The target is a DUF6916 domain-containing protein from Methylococcaceae.

Target sequence: MTTTLDFFTPHLDTVFTAVLDGDLLFPLTLFEAGALPSHPYPGQVRAPFQLRFRGENTIFLHQRIHRLRHEALGELEIFLVPIGEEAGRFIYQAVYN

Starting minibinder: MIKGIVYVDKIFAVFYKSNEGVNFSVEYDRETDYLEPYPHAGQYGELSQEDINEIKAYVEKYYKEEVLNR

Here is the predicted structure of the unmutated complex.
Amino acid sequence: MTTTLDFFTPHLDTVFTAVLDGDLLFPLTLFEAGALPSHPYPGQVRAPFQLRFRGENTIFLHQRIHRLRHEALGELEIFLVPIGEEAGRFIYQAVYN
Amino acid sequence: MIKGIVYVDKIFAVFYKSNEGVNFSVEYDRETDYLEPYPHAGQYGELSQEDINEIKAYVEKYYKEEVLNR
């Protein structure tokens, strides 16, 4: 099963809860999901896309694979990269190539 | 150009725009001198030595002024 952009787009503006050390639960909101520019090549398994999540600036998530829970999607492991801060929230990006 | 800096769990996260205009998230451990850059989605490029020197100099100033002096 290849994860594609359409797996995530129905869930824009919903919460993906990060499960942190000590089973601390921290809400992230998926607020952006979109295609990335691509040129088809041999071995390409999907059109590339990116996701953006935001979370309150009370906790900063370093770049790594994070375990997220979603009411509809179950548990996911997503590599999140912090890319900045806006309006008291850190912004995280995931890329699927 | 430094766009932001966060220091958590003894690791710096630096938001940086390179001399070539590429946006990076840079993880830097000053104690081990380990630096791992990650370009933001849709952008390609590498940090030059000049970019790396700027990041490290900023981190050292920040550490002395904001971490050690608190």
């Amino acid at each position: 099963m290849t994860t594609t952009l359409d797996f995530f787009t129905p869930h824009l503006d919903t919460v993906f809860t990060a499960v942190l050390d000590g089973d601390l639960l921290f809400p992230l909101t998926l607020f952006e999901a979109g295609a990335l520019p691509s040129h088809p090549y041999p071995g390409q398994v999907r059109a590339p896309f990116q996701l953006r999540f935001r979370g309150e600036n009370t906790i900063f998530l370093h770049q790594r694979i994070h375990r997220l829970r979603h009411e509809a999607l179950g548990e996911l492991e997503i590599f999140l990269v912090p890319i900045g801060e806006e309006a008291g929230r850190f912004i995280y990006q995931a890329v699927y190539n | 150009m430094i766009k932001g800096i966060v220091y958590v769990d003894k690791i710096f996260a630096v938001f940086y725009k390179s001399n070539e205009g590429v946006n990076f998230s840079v993880e830097y451990d000053r104690e081990t001198d380990y630096l791992e850059p990650y370009p933001h989605a849709g952008q390609y490029g590498e940090l030059s030595q000049e970019d790396i020197n700027e990041i490290k100099a900023y981190v050292e100033k920040y550490y002395k002024e904001e971490v050690l002096n608190r």

Every structure and binding outcome here is computed, not measured.

## Mutant 1

The swaps are p.Val6Thr and p.Ile11Val, and the binder's predicted hold on the target is far looser. Val6, in the binder's first strand, rests against the target's Phe60 and Phe90, while threonine reaches only Phe60. Position 11 still meets target His62. A hydroxyl probably suits those aromatic rings poorly, though either swap could be responsible. The starting design remains the template.

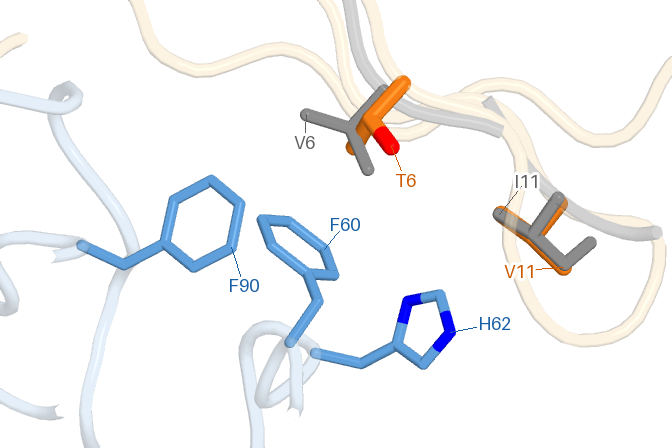
p.Val6Thr and p.Ile11Val near target Phe60, His62 and Phe90, with old side chains gray, new ones orange and target residues blue. Throughout, dashed lines are the polar contacts of just the one model drawn; the description keeps to bonds found in a majority of the models.

## Mutant 2

With p.Phe15Tyr and p.Tyr38Asp, the binder is predicted to be much weaker than the template. Phe15, in strand 2, lies against the target's Phe60, Pro82, Ile83 and Gly84, and Tyr38, in strand 4, covers target Phe79 and Val81. The mutant cannot be placed reliably, but adding a hydroxyl and a charge to these largely nonpolar patches plausibly carries a desolvation cost.

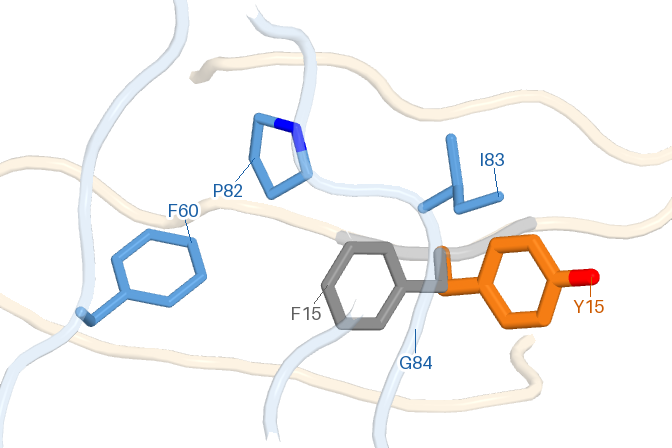
p.Phe15Tyr, laid onto the template's pose, near target Phe60, Pro82, Ile83 and Gly84.

## Mutant 3

Against the template, p.Val6Ala with p.Glu36Ala comes out far weaker in the prediction. Binder residue 36 only grazes target Gln63 before and after. Ala6, like threonine, keeps target Phe60 but loses Phe90, so I suspect a methyl group is too short to bridge the rings.

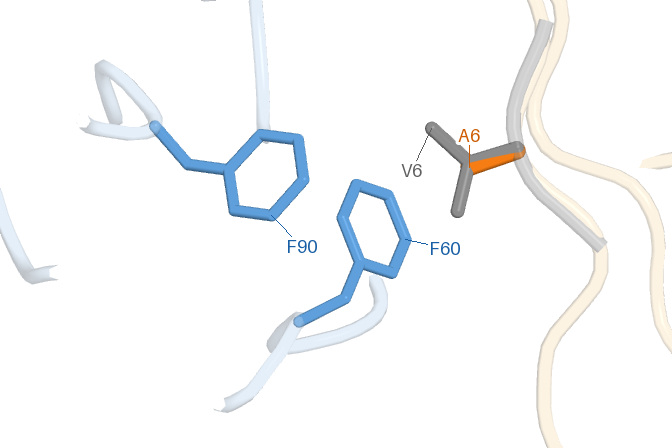
p.Val6Ala beside target Phe60 and Phe90.

## Mutant 4

According to the model, p.Tyr44Pro with p.Ile52Leu probably boosts affinity. Neither position, one in a binder loop and the other in its helix, touches the target consistently, and binder Phe15 even loses target Phe60. The contacts don't explain the gain, although proline might stiffen the loop. This mutant becomes the template.

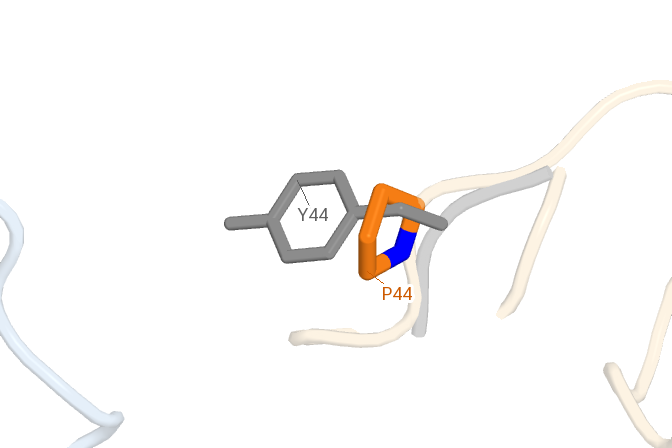
p.Tyr44Pro, with no target residue close enough to draw.

## Mutant 5

The pair p.Val8Tyr and p.Tyr38Leu likely enhances binding, the model says. Tyr8, in strand 1, retains valine's contact with target Phe60 and its backbone hydrogen bond to target His62, and the larger side chain also reaches target Ile59. Leu38 meets the target's Gln63, Phe79 and Val81, as tyrosine did in the template, and binder Phe15 regains Phe60. Wider nonpolar coverage is a reasonable explanation, and both swaps carry forward.

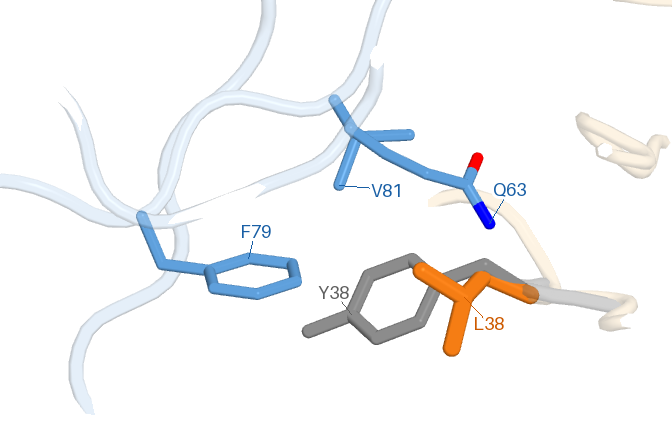
p.Tyr38Leu beside target Gln63, Phe79 and Val81.

## Mutant 6

In the p.Ile11His, p.Leu38Met mutant, the modelled interaction is weakened. His11 still sits against target His62, which binder Glu27 now touches and hydrogen-bonds. Met38, however, keeps only target Val81, giving up Gln63 and Phe79. Flexible methionine may fill this spot less well than leucine or tyrosine, though His11 could contribute too. The template stands.

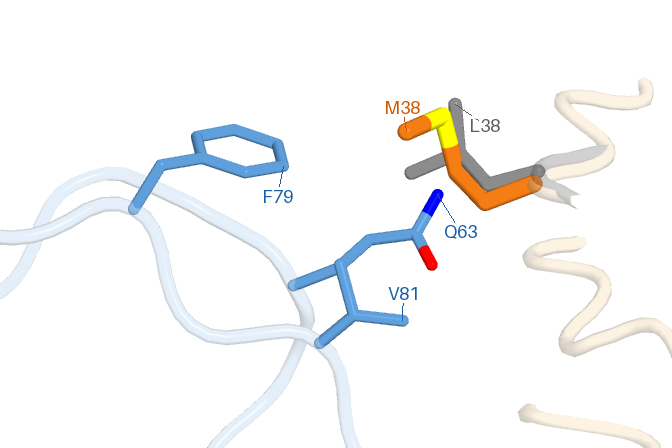
p.Leu38Met near target Gln63, Phe79 and Val81.

## Mutant 7

Introduce p.Ser25Thr and p.Glu36Arg, and the predicted grip tightens. Thr25, in strand 3, preserves serine's hydrogen bond to the backbone of target Pro82 and adds contact with Val81 and Pro82, presumably through its methyl group. In strand 4, Arg36 keeps the main-chain hydrogen bond to target Gln63, lies against that residue, and also bonds to its backbone. Either swap could supply the gain, and both enter the template.

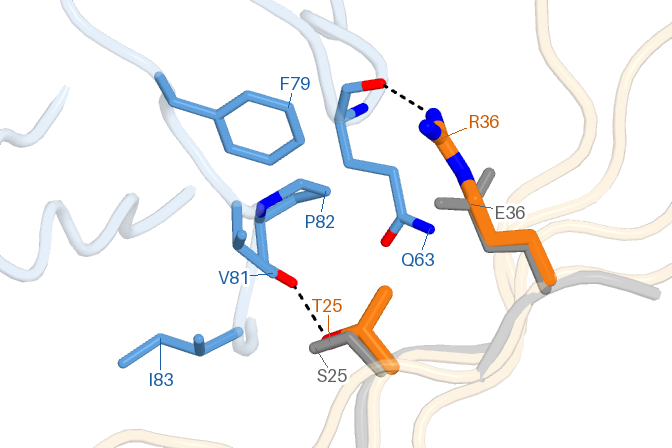
p.Ser25Thr and p.Glu36Arg near target Gln63, Phe79, Val81, Pro82 and Ile83.

## Mutant 8

A binder carrying p.Tyr8Phe and p.Glu27Gln is expected to be much weaker than the template. Phe8 reproduces tyrosine's contacts, and Gln27, in strand 3, still leans on target Gln63. What disappears is binder Arg36's bond to the Gln63 backbone. Glutamate's charge may help position the arginine, but the missing tyrosine hydroxyl is not ruled out.

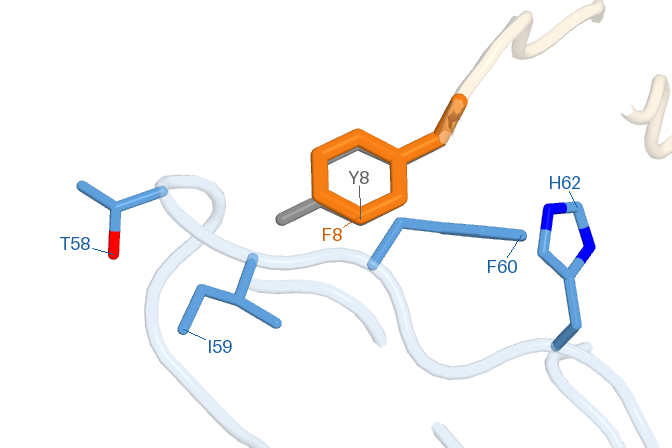
p.Tyr8Phe near target Thr58, Ile59, Phe60 and His62.

## Mutant 9

Compared with the template, p.Glu27Arg plus p.Arg36Lys is far weaker by computation. Arg27 still touches target Gln63, but Lys36 only brushes it, without arginine's hydrogen bonds. Binder Leu38 picks up target Val81, to no evident benefit. Positive charge alone seems insufficient at 36, and the charge reversal at 27 may add repulsion within the binder.

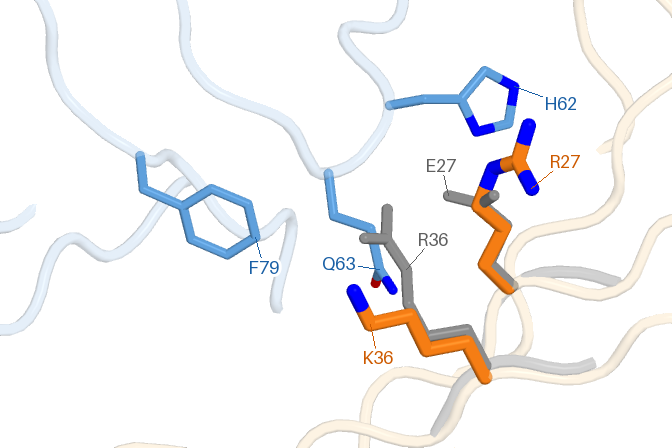
p.Arg36Lys and p.Glu27Arg near target His62, Gln63 and Phe79.

## Mutant 10

The model suggests that p.Ala13Pro with p.Glu27Gln sharply lowers affinity, and it finds no convincing binding arrangement. In the template, Ala13 sits in strand 2 against target Phe60. Proline lacks an amide hydrogen and may disrupt that strand. Gln27 also appeared in mutant 8, so I would not blame proline alone.

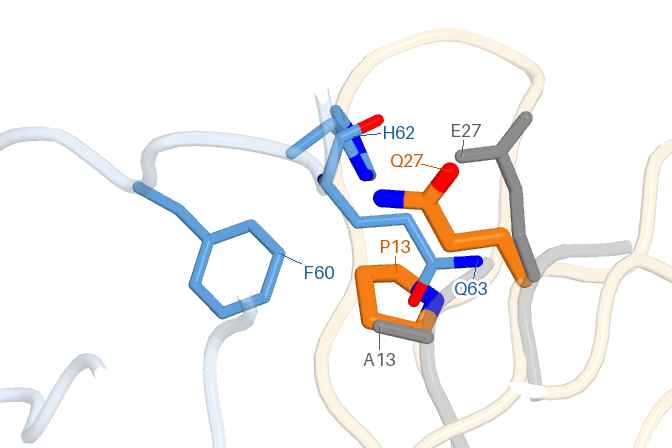
p.Glu27Gln and p.Ala13Pro, laid onto the template's pose, near target Phe60, His62 and Gln63.

## Mutant 11

By the model's account, p.Tyr8Trp with p.Thr25Phe greatly diminishes binding, leaving the docking uncertain. Phenylalanine cannot make Thr25's hydrogen bond to the backbone of target Pro82, and its ring may crowd that segment. Tryptophan could also be too large where Tyr8 meets the target's Ile59 and Phe60.

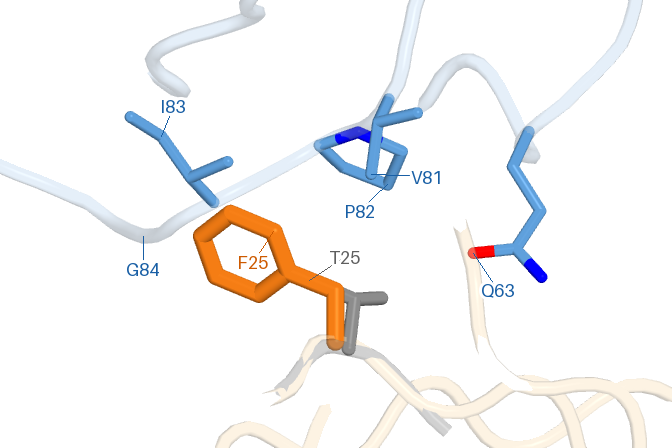
p.Thr25Phe, laid onto the template's pose, near target Val81, Pro82 and Ile83.

## Mutant 12

With p.Ile11Gly and p.Pro37Ser, the computed interaction is greatly weakened. Binder position 37 has no lasting target contact either way, while Gly11 gives up isoleucine's contact with target His62. Binder Tyr8 loses target Ile59 and its own backbone bond to His62, and binder Phe15 loses target Phe60. New hydrogen bonds from Tyr8 and Glu27 to His62 do not compensate. Ile11 may brace this edge, and both swaps probably add flexibility.

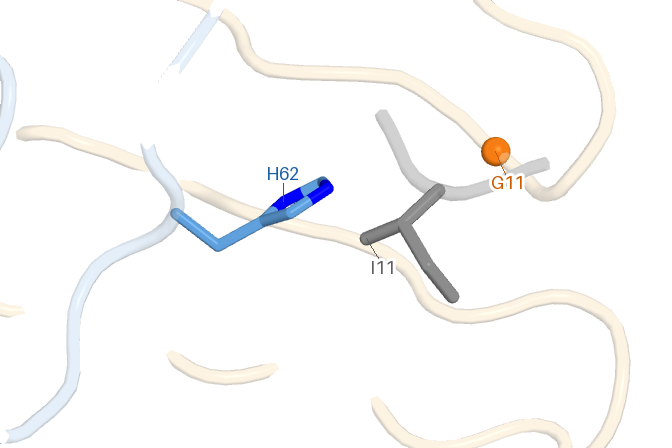
p.Ile11Gly beside target His62.

## Mutant 13

Here the swaps are p.Val6Leu and p.Phe15Met, and the predicted hold is far looser, with no dependable placement on the target. Both original residues contact target Phe60, and both replacements remain hydrophobic. That suggests shape matters as well, with methionine perhaps a poor substitute for a flat ring against the target's Pro82, Ile83 and Gly84.

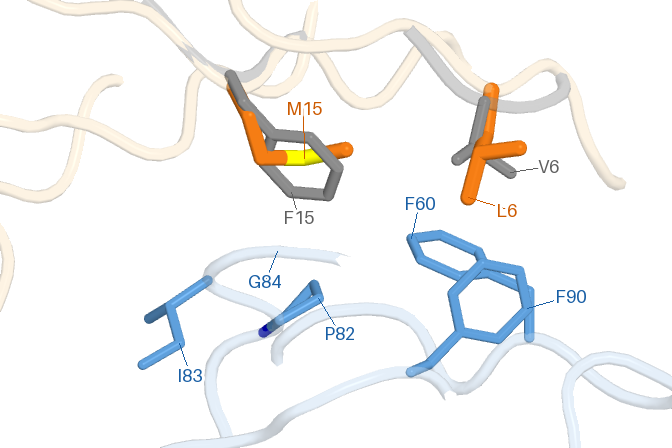
p.Phe15Met and p.Val6Leu near target Phe60, Pro82, Ile83, Gly84 and Phe90.

## Mutant 14

The binder with p.Tyr8Val and p.Arg36Glu, both starting residues restored, is modelled as weaker than the template. Val8 no longer reaches target Ile59, and Glu36 keeps only its main-chain bond to target Gln63. Binder Glu27 gains hydrogen bonds to target His62 and the Gln63 backbone without making up the difference. This supports the value of Tyr8 and Arg36 together, without separating them.

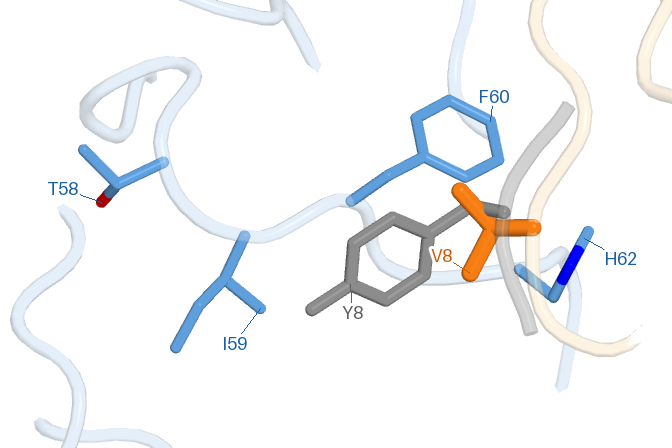
p.Tyr8Val near target Thr58, Ile59, Phe60 and His62.

## Mutant 15

Set against the template, p.Ala13His with p.His40Leu is predicted to be far weaker, and its position is unresolved. Histidine at 13 may not fit where alanine meets target Phe60. His40, in a binder loop, rests on target Ile83. Leucine would seem a reasonable partner there, and this pairing cannot tell us whether it is.

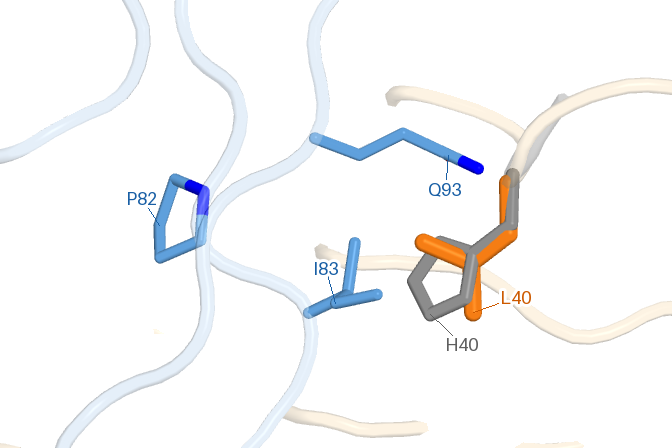
p.His40Leu, laid onto the template's pose, near target Pro82, Ile83 and Gln93.

## Mutant 16

In the model, p.Phe15Gln with p.Ala41Val cuts affinity severely, and no trustworthy complex emerges. Glutamine puts a polar amide into Phe15's largely nonpolar site. Ala41, in the binder's loop, nestles against the target's Leu36, Gln93 and Val95, with its backbone hydrogen-bonded to Gln93. A branched valine could pry that close approach apart.

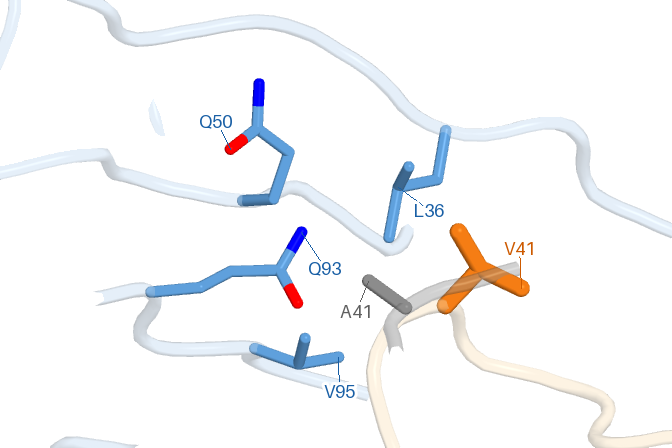
p.Ala41Val near target Leu36, Gln50, Gln93 and Val95.

## Mutant 17

The calculation indicates that p.Val6Leu with p.Arg36Ser greatly reduces binding. Leu6 still touches target Phe60 and Phe90, so reaching both rings does not guarantee a good outcome. Ser36 retains only the main-chain bond to target Gln63, and binder Ala41 loses target Val95. Binder Glu27 again bonds to target His62 and Gln63 without rescuing anything. Losing arginine probably contributes, and leucine may also fit less well than valine.

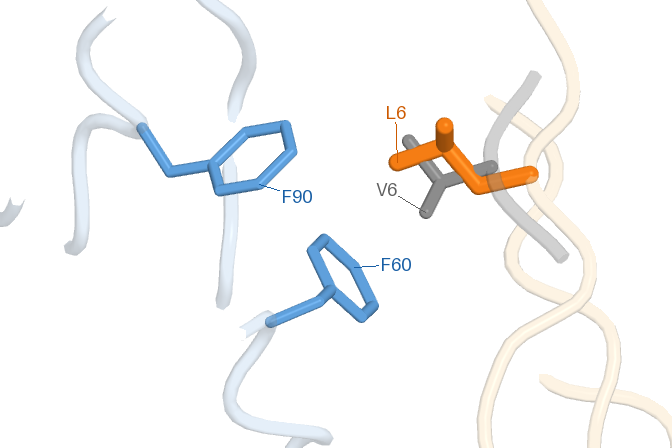
p.Val6Leu beside target Phe60 and Phe90.

## Mutant 18

In the p.Ile11Pro, p.Glu27Leu mutant, the predicted interaction is much weakened and the docking is unreliable. Proline may distort strand 2 where Ile11 meets target His62, while leucine removes a carboxylate beside polar target Gln63. Either could account for the loss.

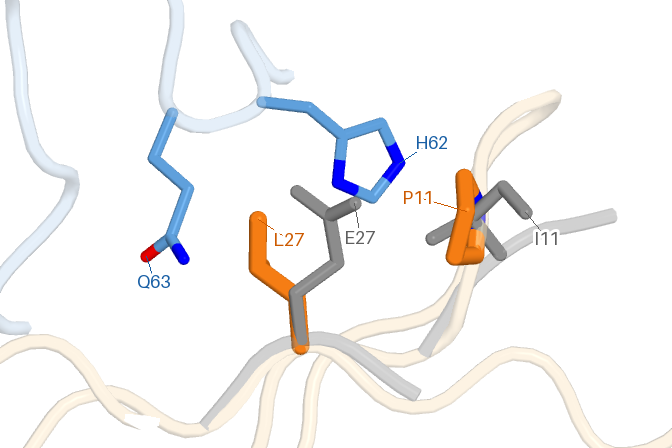
p.Glu27Leu and p.Ile11Pro, laid onto the template's pose, near target His62 and Gln63.

## What the target wants

The best design is mutant 7, carrying p.Val8Tyr, p.Ser25Thr, p.Glu36Arg, p.Tyr38Leu, p.Tyr44Pro and p.Ile52Leu. It is predicted to bind far better than the start, with a confidently modelled interface.

Final sequence: MIKGIVYYDKIFAVFYKSNEGVNFTVEYDRETDYLRPLPHAGQPGELSQEDLNEIKAYVEKYYKEEVLNR

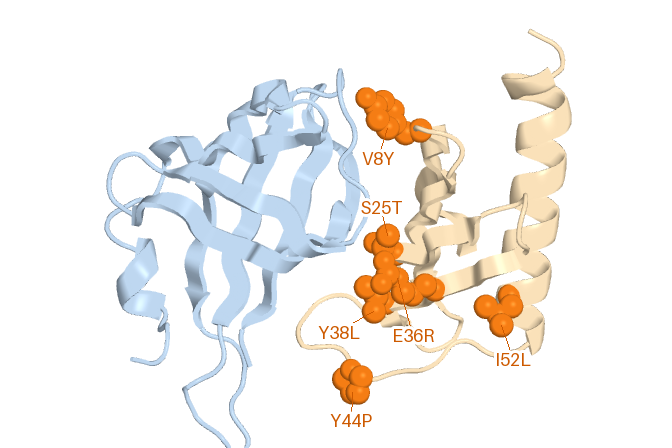
The final complex, with the target pale blue, the binder pale orange and side chains that differ from the start as orange spheres.

The predictions favor closely fitted nonpolar cover around the target's Phe60: compact valine at binder position 6 reaching Phe90, tyrosine at 8 extending to Ile59, small alanine at 13, and phenylalanine at 15 spanning to Pro82, Ile83 and Gly84. They also favor binder Ile11 against target His62, Leu38 against target Phe79, His40 against target Ile83, and little Ala41 beside the target's Leu36, Gln93 and Val95.

For polar contacts, they favor binder Thr25 bonding to the backbone of target Pro82, Arg36 and acidic Glu27 at target Gln63, and main-chain bonds from binder residues 8 and 41 to target His62 and Gln93. Pro44 and Leu52 are favored as a pair, away from the interface.

They disfavor polar groups at binder positions 6 and 15, added bulk at 13, 25 and 41, proline or glycine in strand 2, and replacing Glu27 or Arg36. Since every mutant carries two swaps, these individual preferences remain inferences.